The target is a PAAR domain-containing protein from Betaproteobacteria, possibly just one domain of the full protein. The binder is an antibody Fv, numbered sequentially along each chain.

Target sequence: MAQRPVIRKGDTTSHGGVVVTGDETVVIFGQPMARVGDQVTCPRCNGTHVIVEGIETTGSDRKTALEGMKTSCGATLIASQRFYQLG

Starting antibody: VH: QVQLVQSGAEVKKPGASVKVSCKASGYTFIKGAINWVRQATGQGLEWMGGMLIRHEIRGYAQKFQGRVTMTTNTAISTAYMELSSLRSEDTAVYYCVRGVRIKVSGKTRYLRDPWGQGTLVTVSS VL: QSVLTQPPSASGTPGQRVTISCSGSSSNIGLNGVSWYQQLPGTAPKLLIYSNNKRPSGVPDRFSGSKSGTSASLAIGGLQSEDEADYYCAADEDNSVLPWVFGGGTRLTVL

In silico complex, binder last:
């Protein structure tokens, strides 16, 4: 499986949105790691949006969000860092 | 007692790959991280990368990106580091090092202890 | 080239106090705790100091550490012949959980 960058709070979406929550116990260059269910803004789409895709890992309660994964409005997540990867 | 036990020494030819194992005991393996550090004879310590075990998140030093892969088998509390396309300058002792989160005066710090005993990898034609 | 800067060597006689400096930046030592490792010949590094000035169980109190700004120091009081070793400082890089940087090491000779 190809390695994909981990998404963080503050990362953007293909719709120009921003990830606004994350897991405060896993901090990556100063920003919490993002997971399924974390909140995302969207300037194109009405309503509240969340991350809906993720990868399950050993021992984690919530799936980890990676670059290219989807939000509830169909936007794709864009990583701002490429050091921390999963896959 | 926390312990990391590594696989034995290896001799490889240029262009080959090597996979070093690191078996952990005495603590909850998925709560920690495993780092990999190498040291050529008579040289300093060089961090290669690490892995957060529970989250399976890897971070590789830029120098090794594309040649190194870090994996685990949590059923047997074992971490692996594989280095491909070996060159003579990859001859070194390879160490695994546990990382765990601790709180010091309300701040989260990362304790990196203990080290495995080291695995000598010799790359020669 | 190491990210943290240490003198390449240091020396002292038994009973003396020796210090080893470690210089870094705002992104490592400035943000994070400093650790120190002792490496005896042919062995793995052993933790001496973590979080700037804390000693793990079993490390004598003649080993002490300090940090000021982006610099750190290891002090070894009451120098003994078994202290002859290589000493490395280390720190996390940035506010992050994996990146780890080292000094170039200081070879301590006990005369």
């Amino acid at each position: 499986m190809a390695q994909r960058p981990v998404i963080r709070k503050g990362d953007t979406t293909s719709h120009g949105g921003v990830v606004v929550t994350g897991d405060e116990t896993v901090v990556i260059f100063g920003q919490p790691m993002a997971r399924v269910g974390d909140q995302v803004t969207c300037p194109r789409c009405n309503g509240t949006h969340v991350i809906v895709e993720g990868i399950e890992t050993t021992g984690s309660d919530r799936k980890t969000a990676l670059e290219g994964m989807k939000t509830s409005c169909g936007a794709t997540l864009i990583a701002s860092q490429r050091f921390y990867q999963l896959g | 007692q926390v312990q990391l036990v590594q696989s034995g020494a290896e001799v490889k030819k240029p262009g080959a790959s090597v996979k070093v194992s690191c078996k952990a005991s005495g603590y909850t393996f998925i709560k920690g991280a495993i780092n990999w550090v190498r040291q050529a004879t008579g040289q300093g310590l060089e961090w290669m990368g690490g892995m957060l075990i529970r989250h399976e998140i890897r971070g590789y030093a830029q120098k090794f990106q594309g040649r190194v892969t870090m994996t685990t088998n949590t059923a047997i509390s074992t971490a692996y580091m594989e280095l491909s396309s070996l060159r003579s300058e990859d001859t070194a002792v390879y160490y695994c090092v546990r990382g765990v989160r601790i709180k010091v005066s309300g701040k989260t710090r990362y304790l990196r202890d203990p080290w495995g005993q080291g695995t000598l990898v010799t790359v020669s034609s | 080239q190491s990210v943290l800067t240490q003198p390449p060597s240091a020396s002292g006689t038994p009973g003396q106090r020796v210090t080893i400096s470690c210089s870094g930046s705002s992104s490592n030592i400035g943000l994070n705790g400093v650790s120190w490792y002792q490496q005896l010949p042919g062995t793995a590094p052993k933790l001496l100091i973590y979080s700037n000035n804390k000693r793990p169980s079993g490390v004598p109190d003649r080993f002490s550490g300090s940090k000021s700004g982006t610099s750190a120091s290891l002090a070894i009081g009451g120098l003994q012949s078994e202290d002859e070793a290589d000493y490395y400082c280390a720190a996390d890089e940035d506010n992050s959980v994996l990146p780890w940087v080292f000094g170039g090491g200081t070879r301590l000779t006990v005369l």

The site consists mostly of loops. At the start, heavy-chain CDR-H2 meets target V6, V26, M33, T57 to G59, Y84 and Q85, while light-chain CDR-L3 meets target F29, G30, F83 and Y84. All structures and binding effects here are model predictions, so experiments might show something different.

Each variant is compared with the baseline, the best design up to that point.

## Variant 1: light-chain position 99

Problem: Light-chain P99, in CDR-L3, rests against target F83. What does the replacement P99L do?

Solution: Predicted binding is improved, and P99L enters the baseline. Leucine keeps the F83 contact and adds a backbone hydrogen bond to target Y84. Unlike proline, it has a backbone NH and leaves the loop freer to adjust, which may explain the gain.

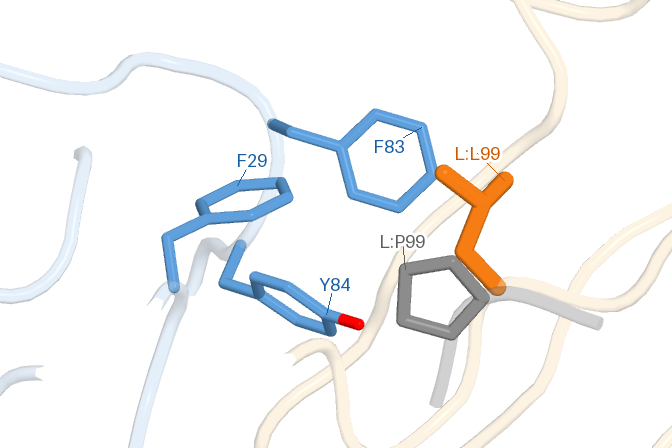
Light-chain P99L near target F29, F83 and Y84, with the old side chain gray, the new one orange and target residues blue. The close-ups each come from a single predicted structure, whose polar contacts are dashed; the text counts only contacts that most of the models share.

## Variant 2: heavy-chain position 56

Problem: Heavy-chain E56, in CDR-H2, lies against target T57 and hydrogen-bonds to the side chain and backbone of target T58. How does E56G fare?

Solution: It is predicted to bind worse, so glutamate stays. No reliable bound structure emerges, but glycine has no side chain to make those contacts and may also loosen the loop.

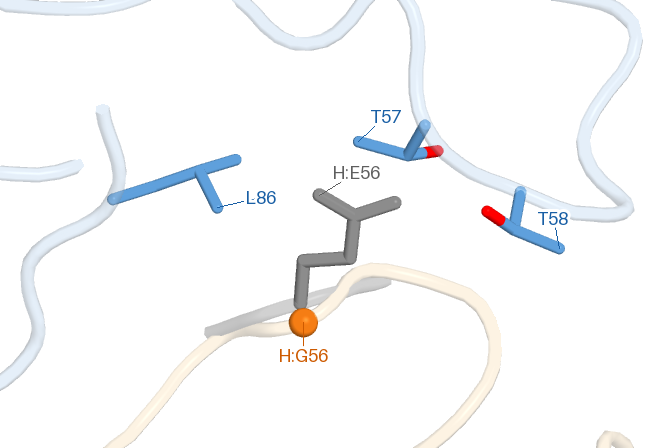
Heavy-chain E56G with target T57, T58 and L86.

## Variant 3: heavy-chain position 54

Problem: Heavy-chain R54, in CDR-H2, touches target G59 and bonds to its backbone through both side chain and main chain. Its backbone also bonds to target T57. What follows from R54H?

Solution: The modelled interaction gets weaker, and arginine is kept. Histidine retains the T57 bond and touches target G59 and S60, but both G59 hydrogen bonds disappear. It is probably too short to take over arginine's role.

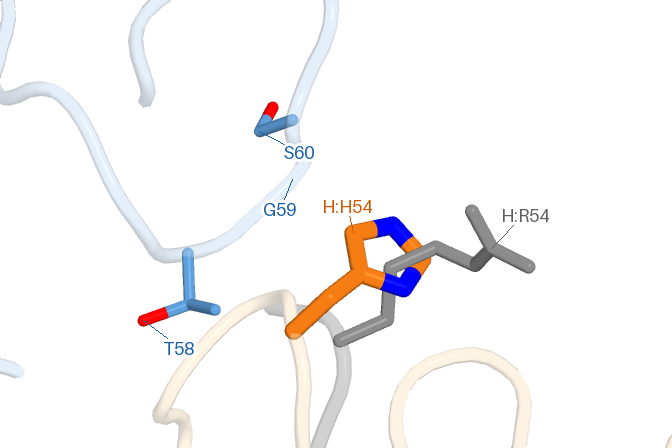
Heavy-chain R54H beside target T58, G59 and S60.

## Variant 4: light-chain position 95

Problem: Light-chain N95, in CDR-L3, makes backbone-to-backbone hydrogen bonds with target F29 and G30 and leans on G30. What is the effect of N95T?

Solution: The replacement is predicted to be neutral and is not carried forward. Threonine hydrogen-bonds to the G30 backbone in place of the earlier contacts, so one small polar residue seems to serve about as well as the other.

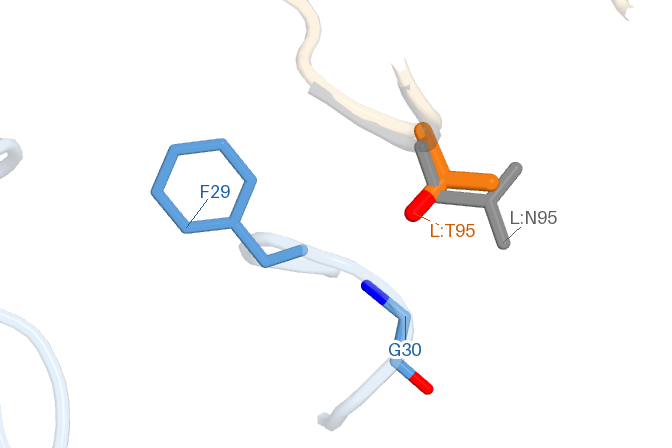
Light-chain N95T beside target F29 and G30.

## Variant 5: heavy-chain position 58

Problem: Heavy-chain R58, in CDR-H2, pairs its backbone with that of target Q85. What happens with R58T?

Solution: This variant is predicted to bind better and becomes the baseline. Threonine preserves the pairing and adds a hydrogen bond to target Q3, although heavy-chain R54 loses its main-chain bond with target G59. The short hydroxyl side chain apparently finds a partner that arginine does not.

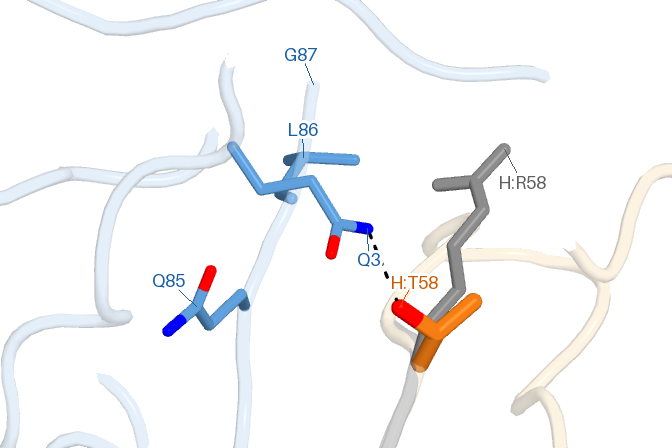
Heavy-chain R58T with target Q3, Q85, L86 and G87.

## Variant 6: heavy-chain 58 and light-chain 99

Problem: Heavy-chain T58 bonds to target Q3 and Q85. Light-chain L99 now contacts target F29 and F83, and its backbone bonds to Y84. What comes of heavy-chain T58S + light-chain L99W?

Solution: Predicted binding is reduced, and neither replacement is kept. Serine maintains both bonds, and heavy-chain R54 regains its main-chain bond with target G59. Tryptophan touches both phenylalanines but loses the Y84 bond. Its bulk may shift the loop, though the effects of the two replacements cannot be separated.

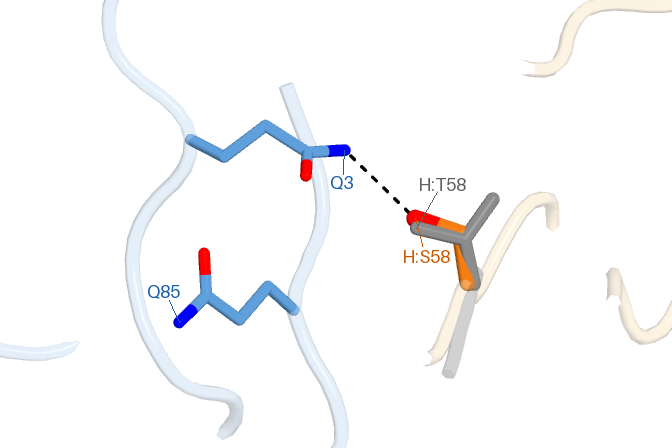
Heavy-chain T58S with target Q3 and Q85.

## Variant 7: heavy-chain 52 and light-chain 94

Problem: Heavy-chain L52, in CDR-H2, grazes target V26, and light-chain D94, in CDR-L3, sits against target F29. How does heavy-chain L52Y + light-chain D94N compare?

Solution: The pair is predicted to be strongly deleterious, so the baseline stands. The antibody has no dependable placement on the target. Tyrosine might crowd the interface, or removing the aspartate's charge might unsettle CDR-L3, but neither is tested alone.

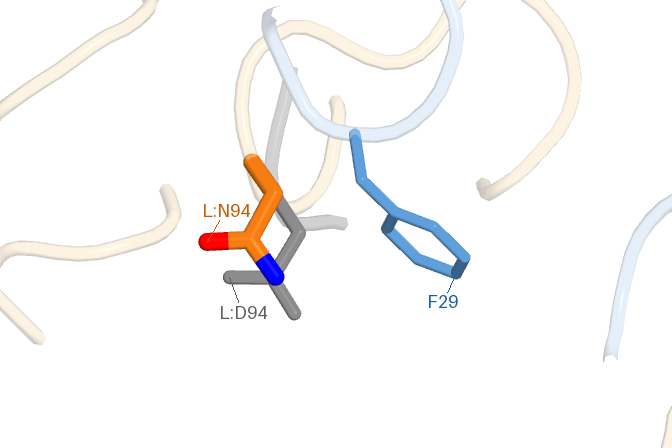
Light-chain D94N next to target F29.

## Variant 8: heavy-chain position 56

Problem: Heavy-chain E56 still touches target T57 and hydrogen-bonds to target T58. What does E56P do?

Solution: The modelled interaction gets much weaker, and proline is set aside. The bound structure is uncertain. Like glycine, proline lacks a polar side chain, and its ring may also force an unsuitable bend into CDR-H2.

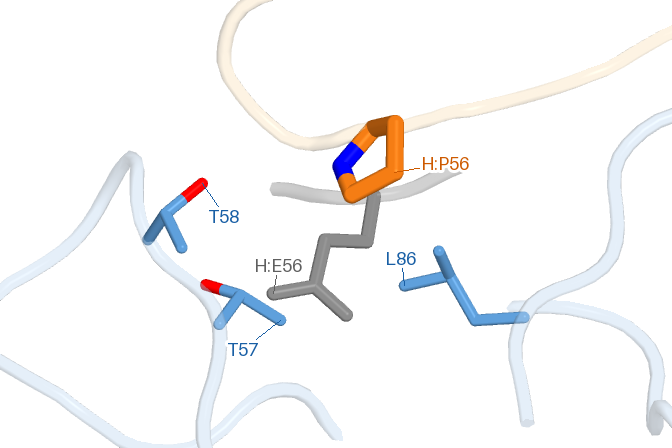
Heavy-chain E56P with target T57, T58 and L86.

## Variant 9: light-chain position 96

Problem: Light-chain S96, in CDR-L3, nestles against target F29 and Y84 and hydrogen-bonds to Y84. What is the result of S96N?

Solution: It is predicted to bind worse, and serine remains. Asparagine makes the same contacts, so they do not explain the loss. Its larger side chain may fit less comfortably beside the two rings.

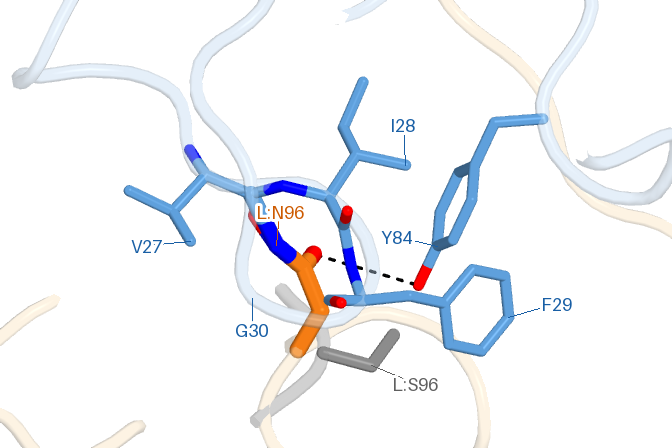
Light-chain S96N with target V27, I28, F29, G30 and Y84.

## Variant 10: heavy-chain 59 and light-chain 98

Problem: Heavy-chain G59, in CDR-H2, only brushes target F83. Light-chain L98, in CDR-L3, packs against target Y84 and bonds to it through its backbone. What happens with heavy-chain G59H + light-chain L98F?

Solution: Predicted binding is greatly reduced, and both are discarded. No convincing complex is modelled. Each replacement adds a ring near target F83 and Y84, so crowding is plausible, with either or both responsible.

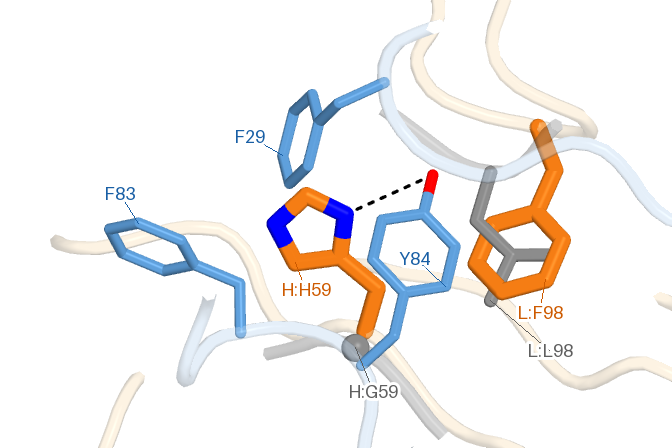
Heavy-chain G59H + light-chain L98F near target F29, F83 and Y84.

## Variant 11: heavy-chain position 55

Problem: Heavy-chain H55, in CDR-H2, lies against target V26 and M33. How does H55I fare?

Solution: This variant is predicted to bind far worse, leaving the baseline as it is. Its position on the target is unresolved. Hydrophobicity alone evidently does not suffice beside these nonpolar residues, and a flat ring may fit where branched isoleucine cannot.

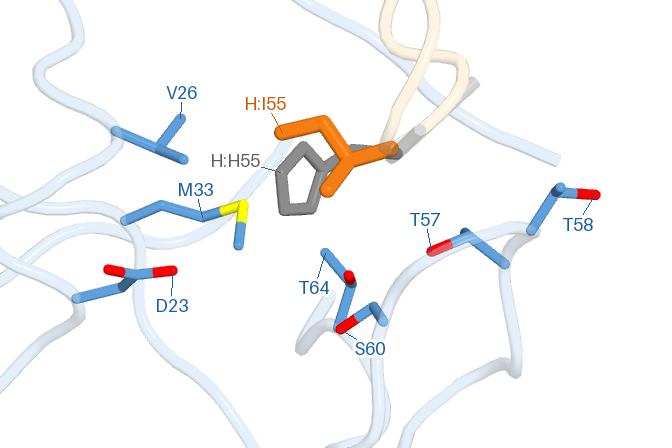
Heavy-chain H55I with target D23, V26, M33, T57, T58, S60 and T64.

## Variant 12: heavy-chain position 56

Problem: Heavy-chain E56 contacts target T57 and bonds to both the side chain and backbone of target T58. What follows from E56Q?

Solution: The replacement is predicted to be deleterious and is dropped. Glutamine keeps the bond to the T58 side chain but loses the other two contacts, while light-chain V97 gains a backbone bond to target Y84. Since the shapes are so alike, glutamate's charged carboxylate, a stronger hydrogen-bond acceptor, may be what matters.

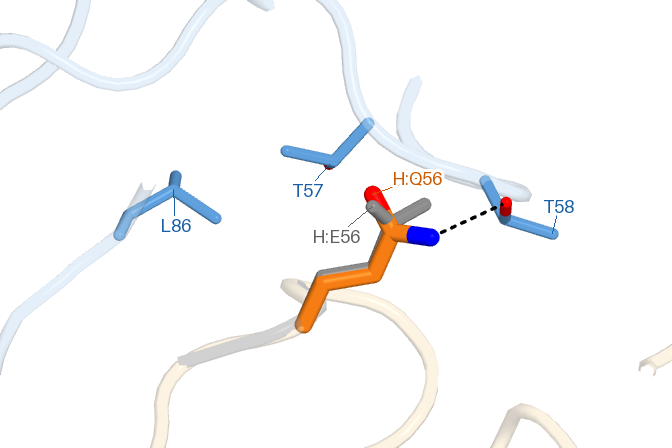
Heavy-chain E56Q with target T57, T58 and L86.

## Variant 13: heavy-chain position 59

Problem: Heavy-chain G59 makes only a glancing contact with target F83. What does G59R do?

Solution: The modelled interaction gets far weaker, so glycine stays. No trustworthy bound arrangement is found. Together with variant 10, this suggests that the position lacks room for a large side chain or needs glycine's backbone freedom.

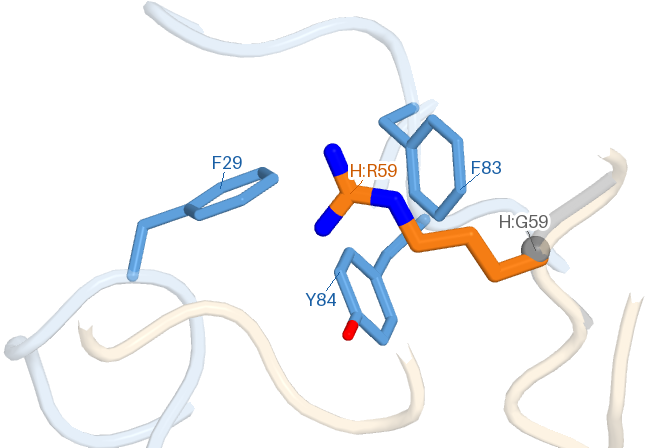
Heavy-chain G59R, laid onto the earlier design's pose, with target F29, F83 and Y84.

## Variant 14: heavy-chain 54 and light-chain 98

Problem: Heavy-chain R54 bonds to target T57 and G59, while light-chain L98 touches and bonds to target Y84. What comes of heavy-chain R54H + light-chain L98Y?

Solution: Predicted binding is sharply reduced, and neither is adopted. The complex cannot be modelled with confidence. R54H alone causes a smaller loss on an earlier baseline, so the tyrosine may add harm, perhaps by crowding Y84, though it is never tested by itself.

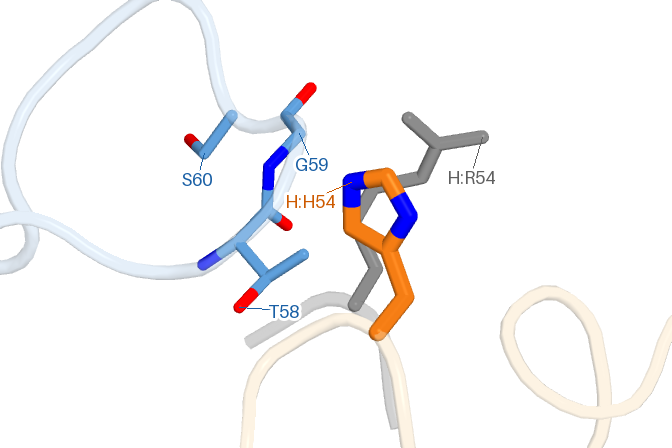
Heavy-chain R54H beside target T58, G59 and S60.

## Variant 15: heavy-chain positions 55 and 99

Problem: Heavy-chain H55 rests on target V26 and M33, and heavy-chain G99, in CDR-H3, has no lasting target contact. How does H55Y + G99A compare?

Solution: The pair is predicted to be beneficial, and both join the baseline. Tyrosine covers V26 and M33 and also reaches target S60, while alanine makes no steady contact. Heavy-chain E56 loses its bond to the target T58 backbone, and light-chain L99 its bond to target Y84, so neither bond appears indispensable. A larger flat ring would fit the lesson of H55I, but alanine could also contribute by stiffening CDR-H3.

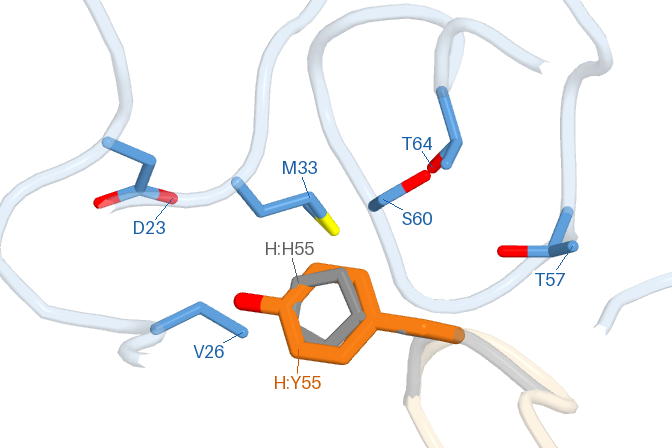
Heavy-chain H55Y with target D23, V26, M33, T57, S60 and T64.

## Variant 16: heavy-chain position 30

Problem: Heavy-chain I30, in CDR-H1, just skims target G59. What is the effect of I30T?

Solution: It is predicted to bind worse, and isoleucine is retained. Threonine has no consistent target contact. So faint a lost contact explains little, but isoleucine may help support neighbouring CDR-H2.

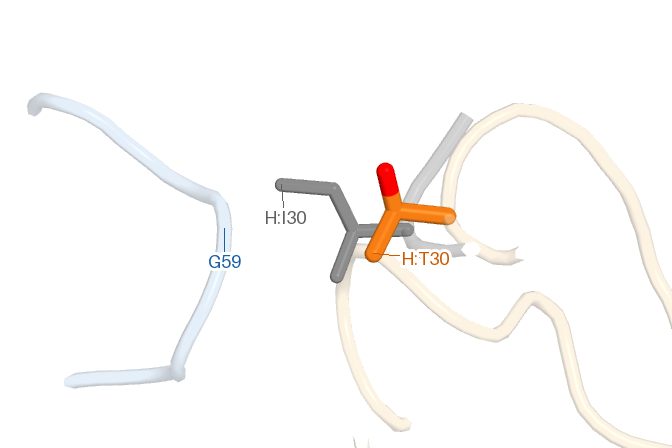
Heavy-chain I30T near target G59.

## Variant 17: heavy-chain 102 and light-chain 92

Problem: Neither heavy-chain I102, in CDR-H3, nor light-chain D92, in CDR-L3, touches the target steadily. What happens with heavy-chain I102V + light-chain D92T?

Solution: The modelled interaction gets stronger, and both are carried forward. Neither new residue makes a steady target contact, but light-chain S96 gains packing against target F29. The benefit is presumably indirect, perhaps through loop shape, and cannot be assigned to either replacement.

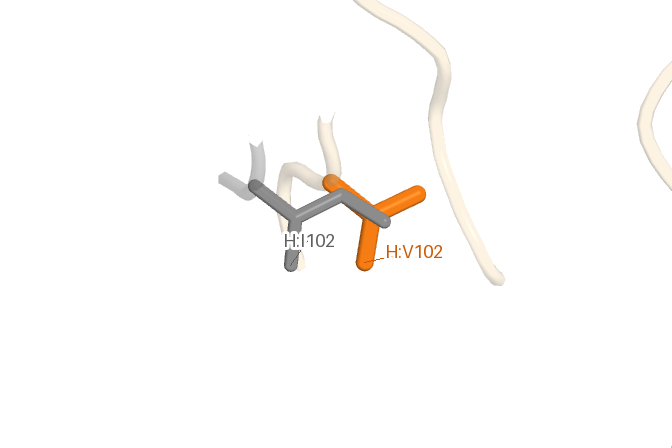
Heavy-chain I102V, with no target residue close enough to be drawn.

## The resulting design

Variant 17 is the best overall, carrying heavy-chain H55Y + R58T + G99A + I102V and light-chain D92T + P99L. It is predicted to bind far better than the starting antibody, with moderate confidence in the modelled interface.

Final antibody: VH: QVQLVQSGAEVKKPGASVKVSCKASGYTFIKGAINWVRQATGQGLEWMGGMLIRYEITGYAQKFQGRVTMTTNTAISTAYMELSSLRSEDTAVYYCVRAVRVKVSGKTRYLRDPWGQGTLVTVSS VL: QSVLTQPPSASGTPGQRVTISCSGSSSNIGLNGVSWYQQLPGTAPKLLIYSNNKRPSGVPDRFSGSKSGTSASLAIGGLQSEDEADYYCAATEDNSVLLWVFGGGTRLTVL

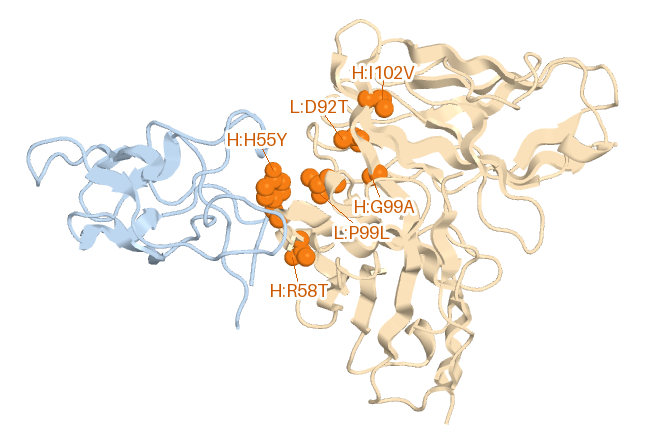
The whole final complex, with the target pale blue, the binder pale orange and side chains that differ from the start as orange spheres.

## What this target wants

The predictions favor an interface carried by CDR-H2 and CDR-L3. On the heavy chain, they favor arginine at 54 to bond with the target G59 backbone, a flat ring at 55 over target V26 and M33, and threonine at 58 to reach target Q3 while pairing with Q85. Glutamate at 56 outperforms every alternative tried, although it ends up only packing against target T57. Heavy-chain W47, L52 and I57 supply nonpolar contacts, together covering target V6, F83, Y84 and L86.

On the light chain, the predictions favor modest side chains around target F29, F83 and Y84: serine at 96 to hydrogen-bond with Y84, and leucines at 98 and 99 to pack against the rings. D94 also touches F29, while position 95 accepts asparagine or threonine.

They argue against a large residue at heavy-chain 59, and against heavy-chain I30T, R54H and H55I or light-chain S96N. Aromatic residues at heavy-chain 52 and light-chain 98 or 99 also look best avoided, though that evidence comes only from paired replacements.